Interviewer: A lone arginine stands out among the leucines and prolines of this site. The target is a helix-turn-helix domain-containing protein from Nocardiopsaceae: MTCAPLTRQELEKLPPVLDPPTAGRLLGIGRTTTYSLLAAGAFPAPAFRAGKRWRIPTAGVCHLLGIAYPPPPARETSESHEEEADDTHQ

The starting binder is an antibody Fv: VH: EVQLLESGGGLVQPGGSLRLSCAASGFTDVLYFMSWVRQAPGKGLEWVSVISYFGDTIYYADSVKGRFTISRDNSKNTLYLQMNSLRAEDTAVYYCTTFRRFDLEKPATYWGQGTLVTVSS VL: DIVMTQSPLSLPVTPGEPASISCRSSQSLLKYFGYNYLDWYLQKPGQSPQLLIYLASKRASGVPDRFSGSGSGTDFTLKISRVEAEDVGVYYCMQRLQFLYTFGQGTKLEIK

Structure prediction before any mutation:
Amino acid sequence: MTCAPLTRQELEKLPPVLDPPTAGRLLGIGRTTTYSLLAAGAFPAPAFRAGKRWRIPTAGVCHLLGIAYPPPPARETSESHEEEADDTHQ
Amino acid sequence: EVQLLESGGGLVQPGGSLRLSCAASGFTDVLYFMSWVRQAPGKGLEWVSVISYFGDTIYYADSVKGRFTISRDNSKNTLYLQMNSLRAEDTAVYYCTTFRRFDLEKPATYWGQGTLVTVSS
Amino acid sequence: DIVMTQSPLSLPVTPGEPASISCRSSQSLLKYFGYNYLDWYLQKPGQSPQLLIYLASKRASGVPDRFSGSGSGTDFTLKISRVEAEDVGVYYCMQRLQFLYTFGQGTKLEIK
Repeated sequence: MTCAPLTRQELEKLPPVLDPPTAGRLLGIGRTTTYSLLAAGAFPAPAFRAGKRWRIPTAGVCHLLGIAYPPPPARETSESHEEEADDTHQ
Repeated sequence: EVQLLESGGGLVQPGGSLRLSCAASGFTDVLYFMSWVRQAPGKGLEWVSVISYFGDTIYYADSVKGRFTISRDNSKNTLYLQMNSLRAEDTAVYYCTTFRRFDLEKPATYWGQGTLVTVSS
Repeated sequence: DIVMTQSPLSLPVTPGEPASISCRSSQSLLKYFGYNYLDWYLQKPGQSPQLLIYLASKRASGVPDRFSGSGSGTDFTLKISRVEAEDVGVYYCMQRLQFLYTFGQGTKLEIK
């Protein structure tokens, strides 16, 4: 995971709630480490149990990673609207 | 391999404006932040600004807030810095850099060669 | 902001001798996933900064094993076991725990 790029298309395909292996891959940590952090209450993003399964909101992981979730619409390139609004000092 | 090429530096009068560009090649990962780091002549390194891939996370050094605007165009793999109300203390080499926030195994952090901005009457 | 303080700021060294640079942060850098978010950079004369050590103790690709990093929390050390002529430059510690990232003042290493 740490060397593999995450594309916009892959981000768009993520479910709104992740299992621990998937959340770990996004964060660049292994499955064993992920489960250990969850069990210790030390996982750095929101997580909860539904029955015996951990459920990890994708939005929380993306917030920690510093990326928008859901990703903005594909028609929007960065700054297309913001750049036109003000070149001076707004 | 990722290469970063800054451009747009030059000589400008105090109160003037300048727009820096940084062309990136070799990556399209949504986890990459892009940023500007500057170094005044004979001085240390200072982070100026950082922007996330979608632009939803942006930070500025206090010394440039309200005067500088960072932006990126992902379709062109290009980072920009619009610098307004320039001051003598903004004189520096401006480096473009990229990184991922949690590169824990083998960081892929890249630096350009820098572009010189001189603010002088 | 997290303040990074280096010592010494000037470090003349005889070739072949060890060197040690200290870095202290104003708050703990030990956080997410049990790592210390402290990197060391070298800027050789006329060059862009290059990464030496990441996460306090891990050597970046191509960095010789005479360079080592240690420390945890707020106190960190970069060591060079045998200084060589090519090691001349300014060494910076940098925190990457929280935006905006910050550098120490730099330590200028010179061969006497």

Designer: Every structure and outcome here comes from computation, with nothing measured by experiment. Numbering runs sequentially along each chain, and each candidate is compared with its parent, the best design so far.

Interviewer: Where does a candidate stand with heavy-chain D to Y at position 29 and I to D at 51, plus light-chain Y to M at 32?

Designer: Far behind the parent in predicted binding. Heavy-chain D29 originally hydrogen-bonds to the backbone of target L6, and light-chain Y32 rests against target L64. The candidate has no reliable pose, so the cause is unclear.

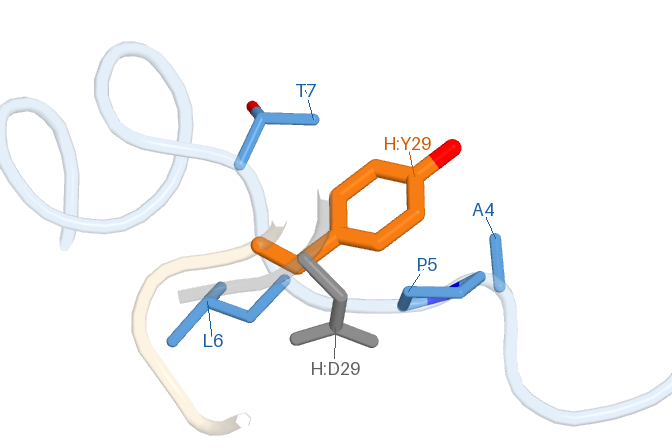
Heavy-chain D to Y at position 29 near target P5 and L6, with the old side chain gray, the new orange and target residues blue. Dashes in these pictures mark polar contacts in a single prediction; the discussion ignores those that don't recur across predictions.

Interviewer: Is binding better or worse with heavy-chain V to Y at position 30, F to S at 33 and R to L at 100?

Designer: Far worse, as modelled. In the parent, heavy-chain V30 nestles among target L6, T7, R8 and L11, and heavy-chain F33 covers target G66. Without a trustworthy new pose, I cannot separate the changes.

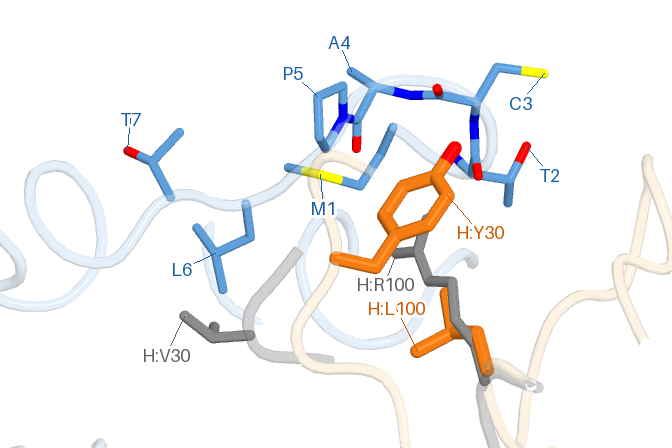
Heavy-chain V to Y at position 30 and R to L at 100, overlaid on the earlier pose near target P5 and L6.

Interviewer: Gain, loss or no change from heavy-chain R to W at position 100?

Designer: A predicted gain, making this the parent. Arginine has no steady contact, whereas tryptophan reaches target P5, L6 and L65, a nonpolar patch that probably suits its broad ring. The pose shifts: heavy-chain L31 replaces V30 in backbone pairing with target L6, and heavy-chain D29 pairs with target R8.

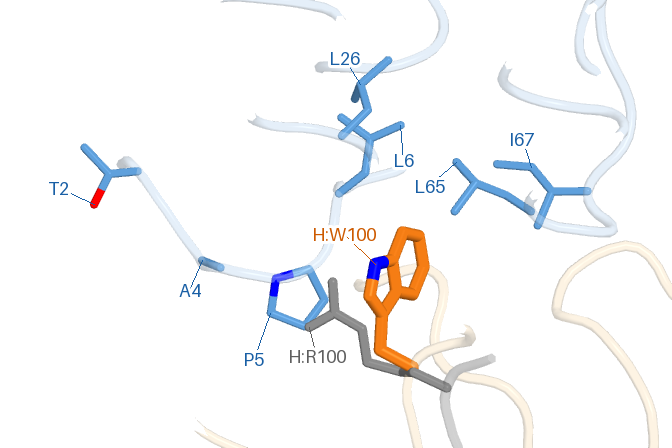
Heavy-chain R to W at position 100, with target P5, L6 and L65.

Interviewer: Do heavy-chain L to M at position 31 and R to Y at 101, with light-chain Y to Q at 32, destabilize the association?

Designer: Yes, greatly, by prediction. All three original residues touch the target, respectively around L6, at L65, and at P44 and L64. No dependable pose shows what their replacements do.

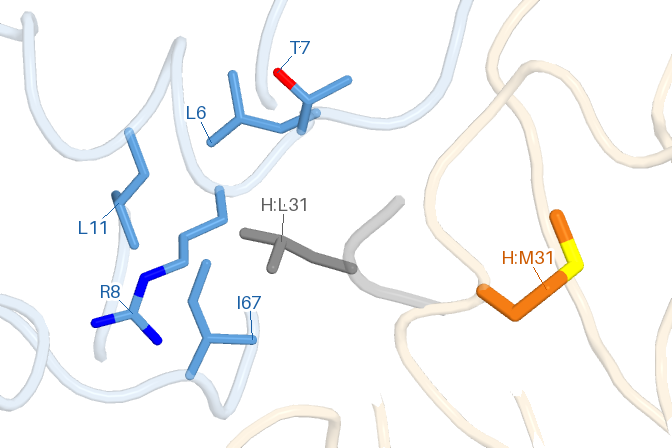
Heavy-chain L to M at position 31, overlaid on the earlier pose beside target L6 and L11.

Interviewer: What does heavy-chain D to Y at position 56 do to affinity?

Designer: Predicted affinity stays about the same, so the parent remains. Tyrosine still touches target A68 but gives up the hydrogen bond to its backbone. A new contact between heavy-chain W100 and target A4 may compensate.

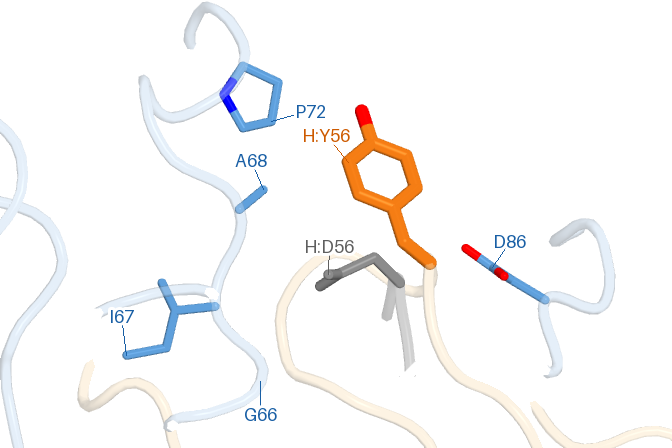
Heavy-chain D to Y at position 56, near target A68.

Interviewer: Where does heavy-chain D to N at position 56 stand?

Designer: Ahead in predicted binding, and it carries forward. Asparagine hydrogen-bonds to the target backbone at G66 as well as A68, and also touches target I67. Its amide can donate a hydrogen bond, unlike charged aspartate, which plausibly suits this loop.

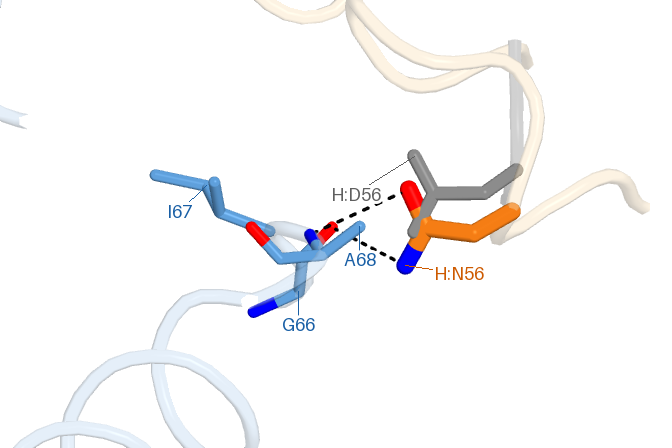
Heavy-chain D to N at position 56, with target G66, I67 and A68.

Interviewer: Better or worse with heavy-chain D to K at position 29?

Designer: Far worse in modelled binding. Lysine lies against target P5, and the backbone pairings with target R8 and L6 both disappear. Repulsion from that arginine may displace the loop.

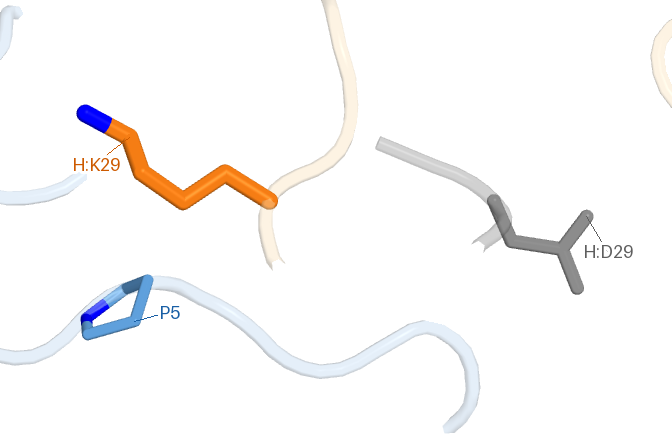
Heavy-chain D to K at position 29 near target P5, with the old binder overlaid on the new pose.

Interviewer: Gain, loss or neither from heavy-chain R to Y at position 101?

Designer: A large predicted loss. Tyrosine keeps target L65 and adds target H89, but the pose shifts and heavy-chain F33 leaves that leucine. These contacts hardly explain the size of the drop.

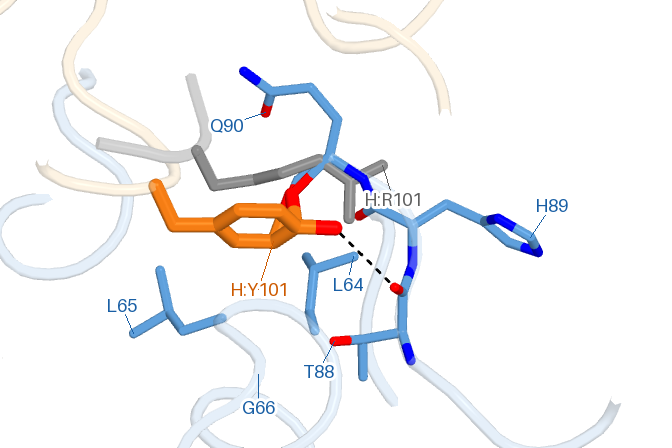
Heavy-chain R to Y at position 101, with target L65 and H89.

Interviewer: Is the complex less stable with heavy-chain N to S at position 56 and W to N at 100, plus light-chain Y to S at 35?

Designer: Yes, much less, as computed. The smaller heavy-chain residues only graze the target, losing hydrogen bonds to its G66 and A68 and packing around its L6. That probably matters, since light-chain position 35 makes no steady contact either way.

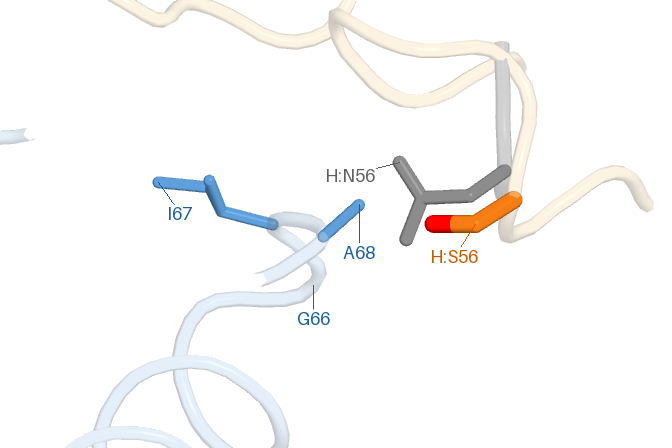
Heavy-chain N to S at position 56, beside target G66 and A68.

Interviewer: What happens to affinity with heavy-chain Y to E at position 53 and A to I at 108, plus light-chain F to W at 33?

Designer: It is predicted to fall sharply. Light-chain F33 fits among target L27, I29, L37 and P44, while heavy-chain A108 meets target P5. Larger residues might crowd either spot, but no reliable pose confirms that.

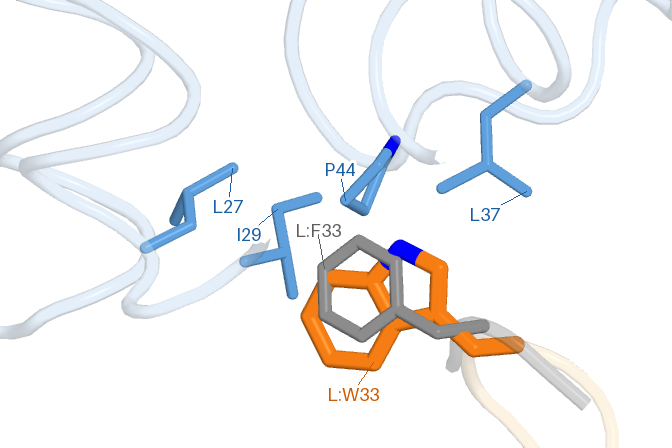
Light-chain F to W at position 33, with target L27, I29, L37 and P44.

Interviewer: Where does heavy-chain F to W at position 33 stand?

Designer: Far behind, by prediction. Tryptophan trades packing against target L65 for a hydrogen bond to its backbone, while heavy-chain N56 loses its bond to target G66. The larger ring may disturb its neighbour.

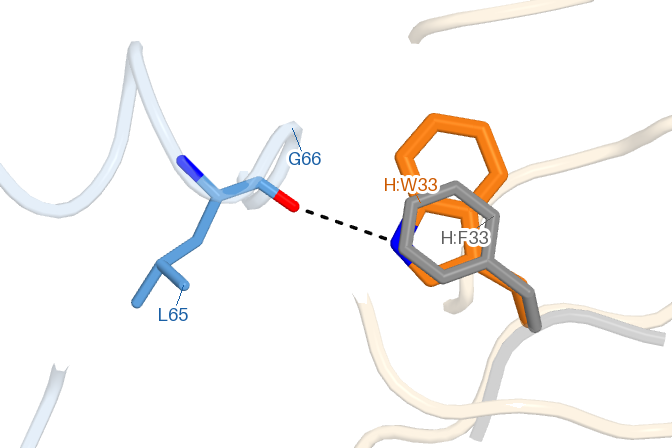
Heavy-chain F to W at position 33, beside target L65 and G66.

Interviewer: Better or worse with heavy-chain L to P at position 31 and T to S at 57, plus light-chain F to I at 33?

Designer: Expected binding is far worse, and the pose is uncertain. Proline lacks a backbone NH and could disrupt pairing with target L6, while isoleucine may fill the patch around target L37 poorly. Neither effect is isolated.

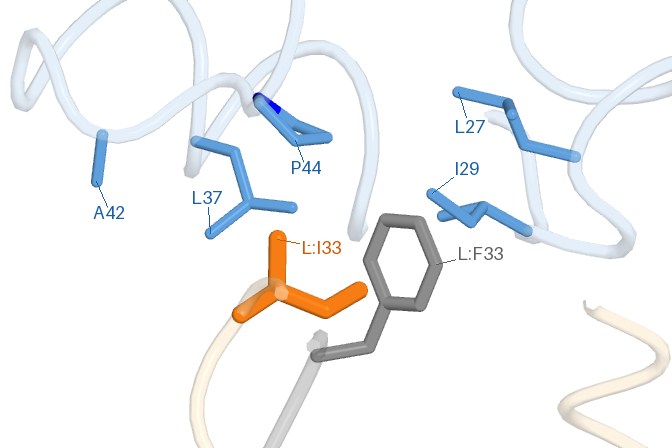
Light-chain F to I at position 33, with target L27, I29 and L37.

Interviewer: Gain, loss or neither from heavy-chain F to Y at position 54, F to R at 102 and L to F at 104?

Designer: A predicted loss. The tyrosine misses target R8 and L11, and the arginine leaves target L64 and L65 for other contacts, including a salt bridge with target E10. The new phenylalanine reaches target L27 and L65, but these additions apparently cannot repay the lost packing.

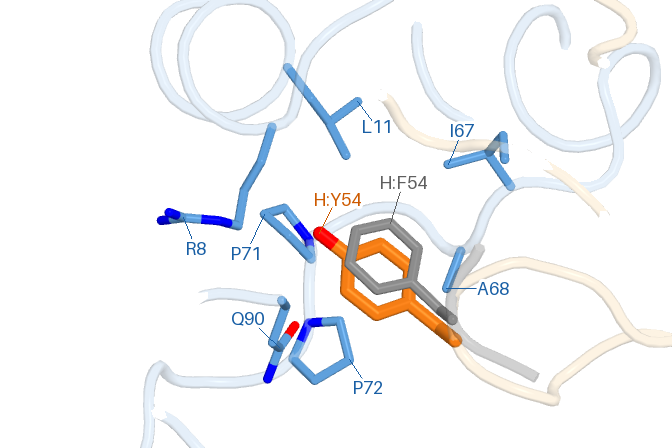
Heavy-chain F to Y at position 54, with target R8, L11, P71 and P72.

Interviewer: Do heavy-chain T to I at position 57, Y to A at 59 and E to P at 105 weaken the association?

Designer: No, it is predicted to be more stable, and all three carry forward. Isoleucine settles against target G66, which threonine only brushes, and proline adds contact with target G28. Heavy-chain position 59 has no steady contact before or after. Covering those glycines may help, though no single change earns the credit.

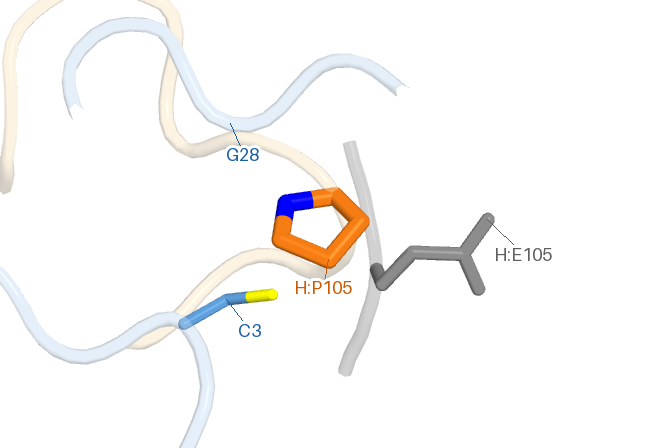
Heavy-chain E to P at position 105, with target C3 and G28.

Interviewer: What does heavy-chain K to R at position 106 do to affinity?

Designer: It leaves predicted affinity about the same, and the parent stays. Neither side chain steadily touches the target.

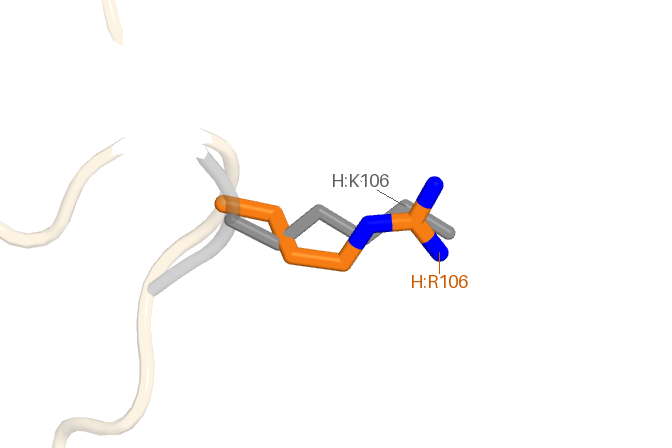
Heavy-chain K to R at position 106, with no target residue close enough to draw.

Interviewer: Where does light-chain Y to R at position 32 stand?

Designer: Far behind in computed binding. Tyrosine lies against target P44 and L64, whereas arginine merely skims target A42 and L64. This nonpolar surface seems to prefer a ring to a flexible, charged side chain.

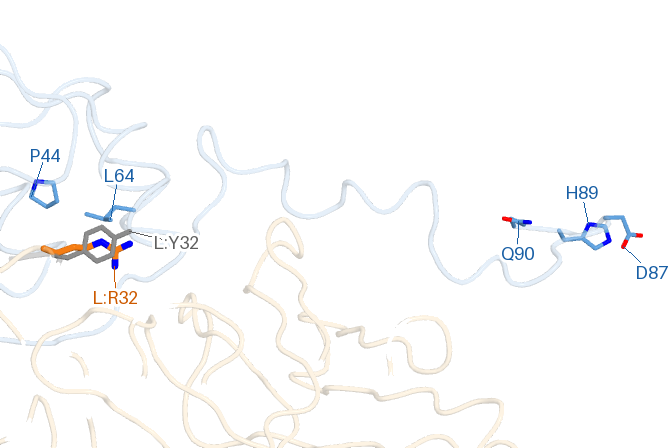
Light-chain Y to R at position 32, near target P44 and L64.

Interviewer: Better or worse with heavy-chain L to F at position 31 and P to A at 105, plus light-chain Q to I at 98?

Designer: Far worse, as predicted. Phenylalanine keeps leucine's neighbours, but the backbone pairings with target L6 and R8 vanish, perhaps through crowding. Alanine also leaves target G28, and light-chain position 98 has no steady contact either way.

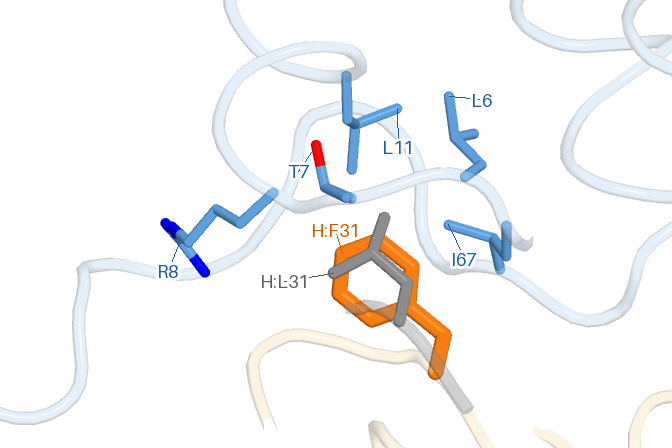
Heavy-chain L to F at position 31, with target L6, R8 and L11.

Interviewer: Which design comes out best overall?

Designer: The one with heavy-chain N56, I57, A59, W100 and P105, predicted to bind far better than the start: VH: EVQLLESGGGLVQPGGSLRLSCAASGFTDVLYFMSWVRQAPGKGLEWVSVISYFGNIIAYADSVKGRFTISRDNSKNTLYLQMNSLRAEDTAVYYCTTFWRFDLPKPATYWGQGTLVTVSS VL: DIVMTQSPLSLPVTPGEPASISCRSSQSLLKYFGYNYLDWYLQKPGQSPQLLIYLASKRASGVPDRFSGSGSGTDFTLKISRVEAEDVGVYYCMQRLQFLYTFGQGTKLEIK

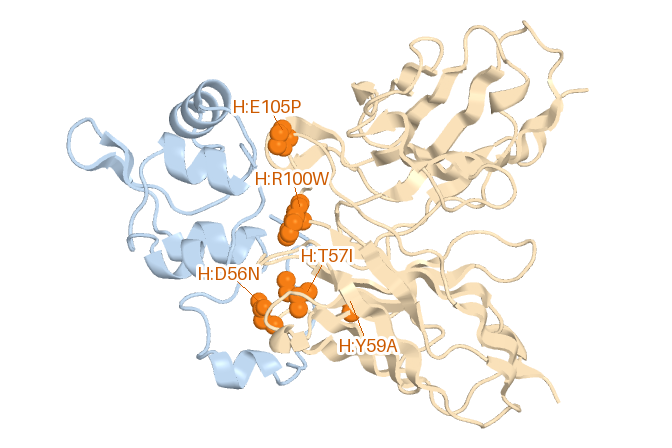
The final complex, with the target pale blue, the binder pale orange and side chains that differ from the start as orange spheres.

Interviewer: What does this target want from a binder?

Designer: The predictions favor backbone pairing surrounded by closely fitted nonpolar side chains. Heavy-chain D29 and L31 pair with target R8 and L6, and heavy-chain W100 covers target P5. Heavy-chain F54 spans target L11, P71 and P72, while heavy-chain R101 and F102 meet target L65. Light-chain Y32 and F33 supply rings around target P44.

They also favor a neutral amide at heavy-chain position 56, although its hydrogen bonds are absent from the final model. Heavy-chain I57 and P105 cover target glycines, but are supported only as a set with heavy-chain A59.

They disfavor positive charge at heavy-chain position 29 or light-chain position 32, tryptophan at heavy-chain position 33, and tyrosine at heavy-chain position 101. An added hydrogen bond or salt bridge appears to be a poor trade when it costs existing packing.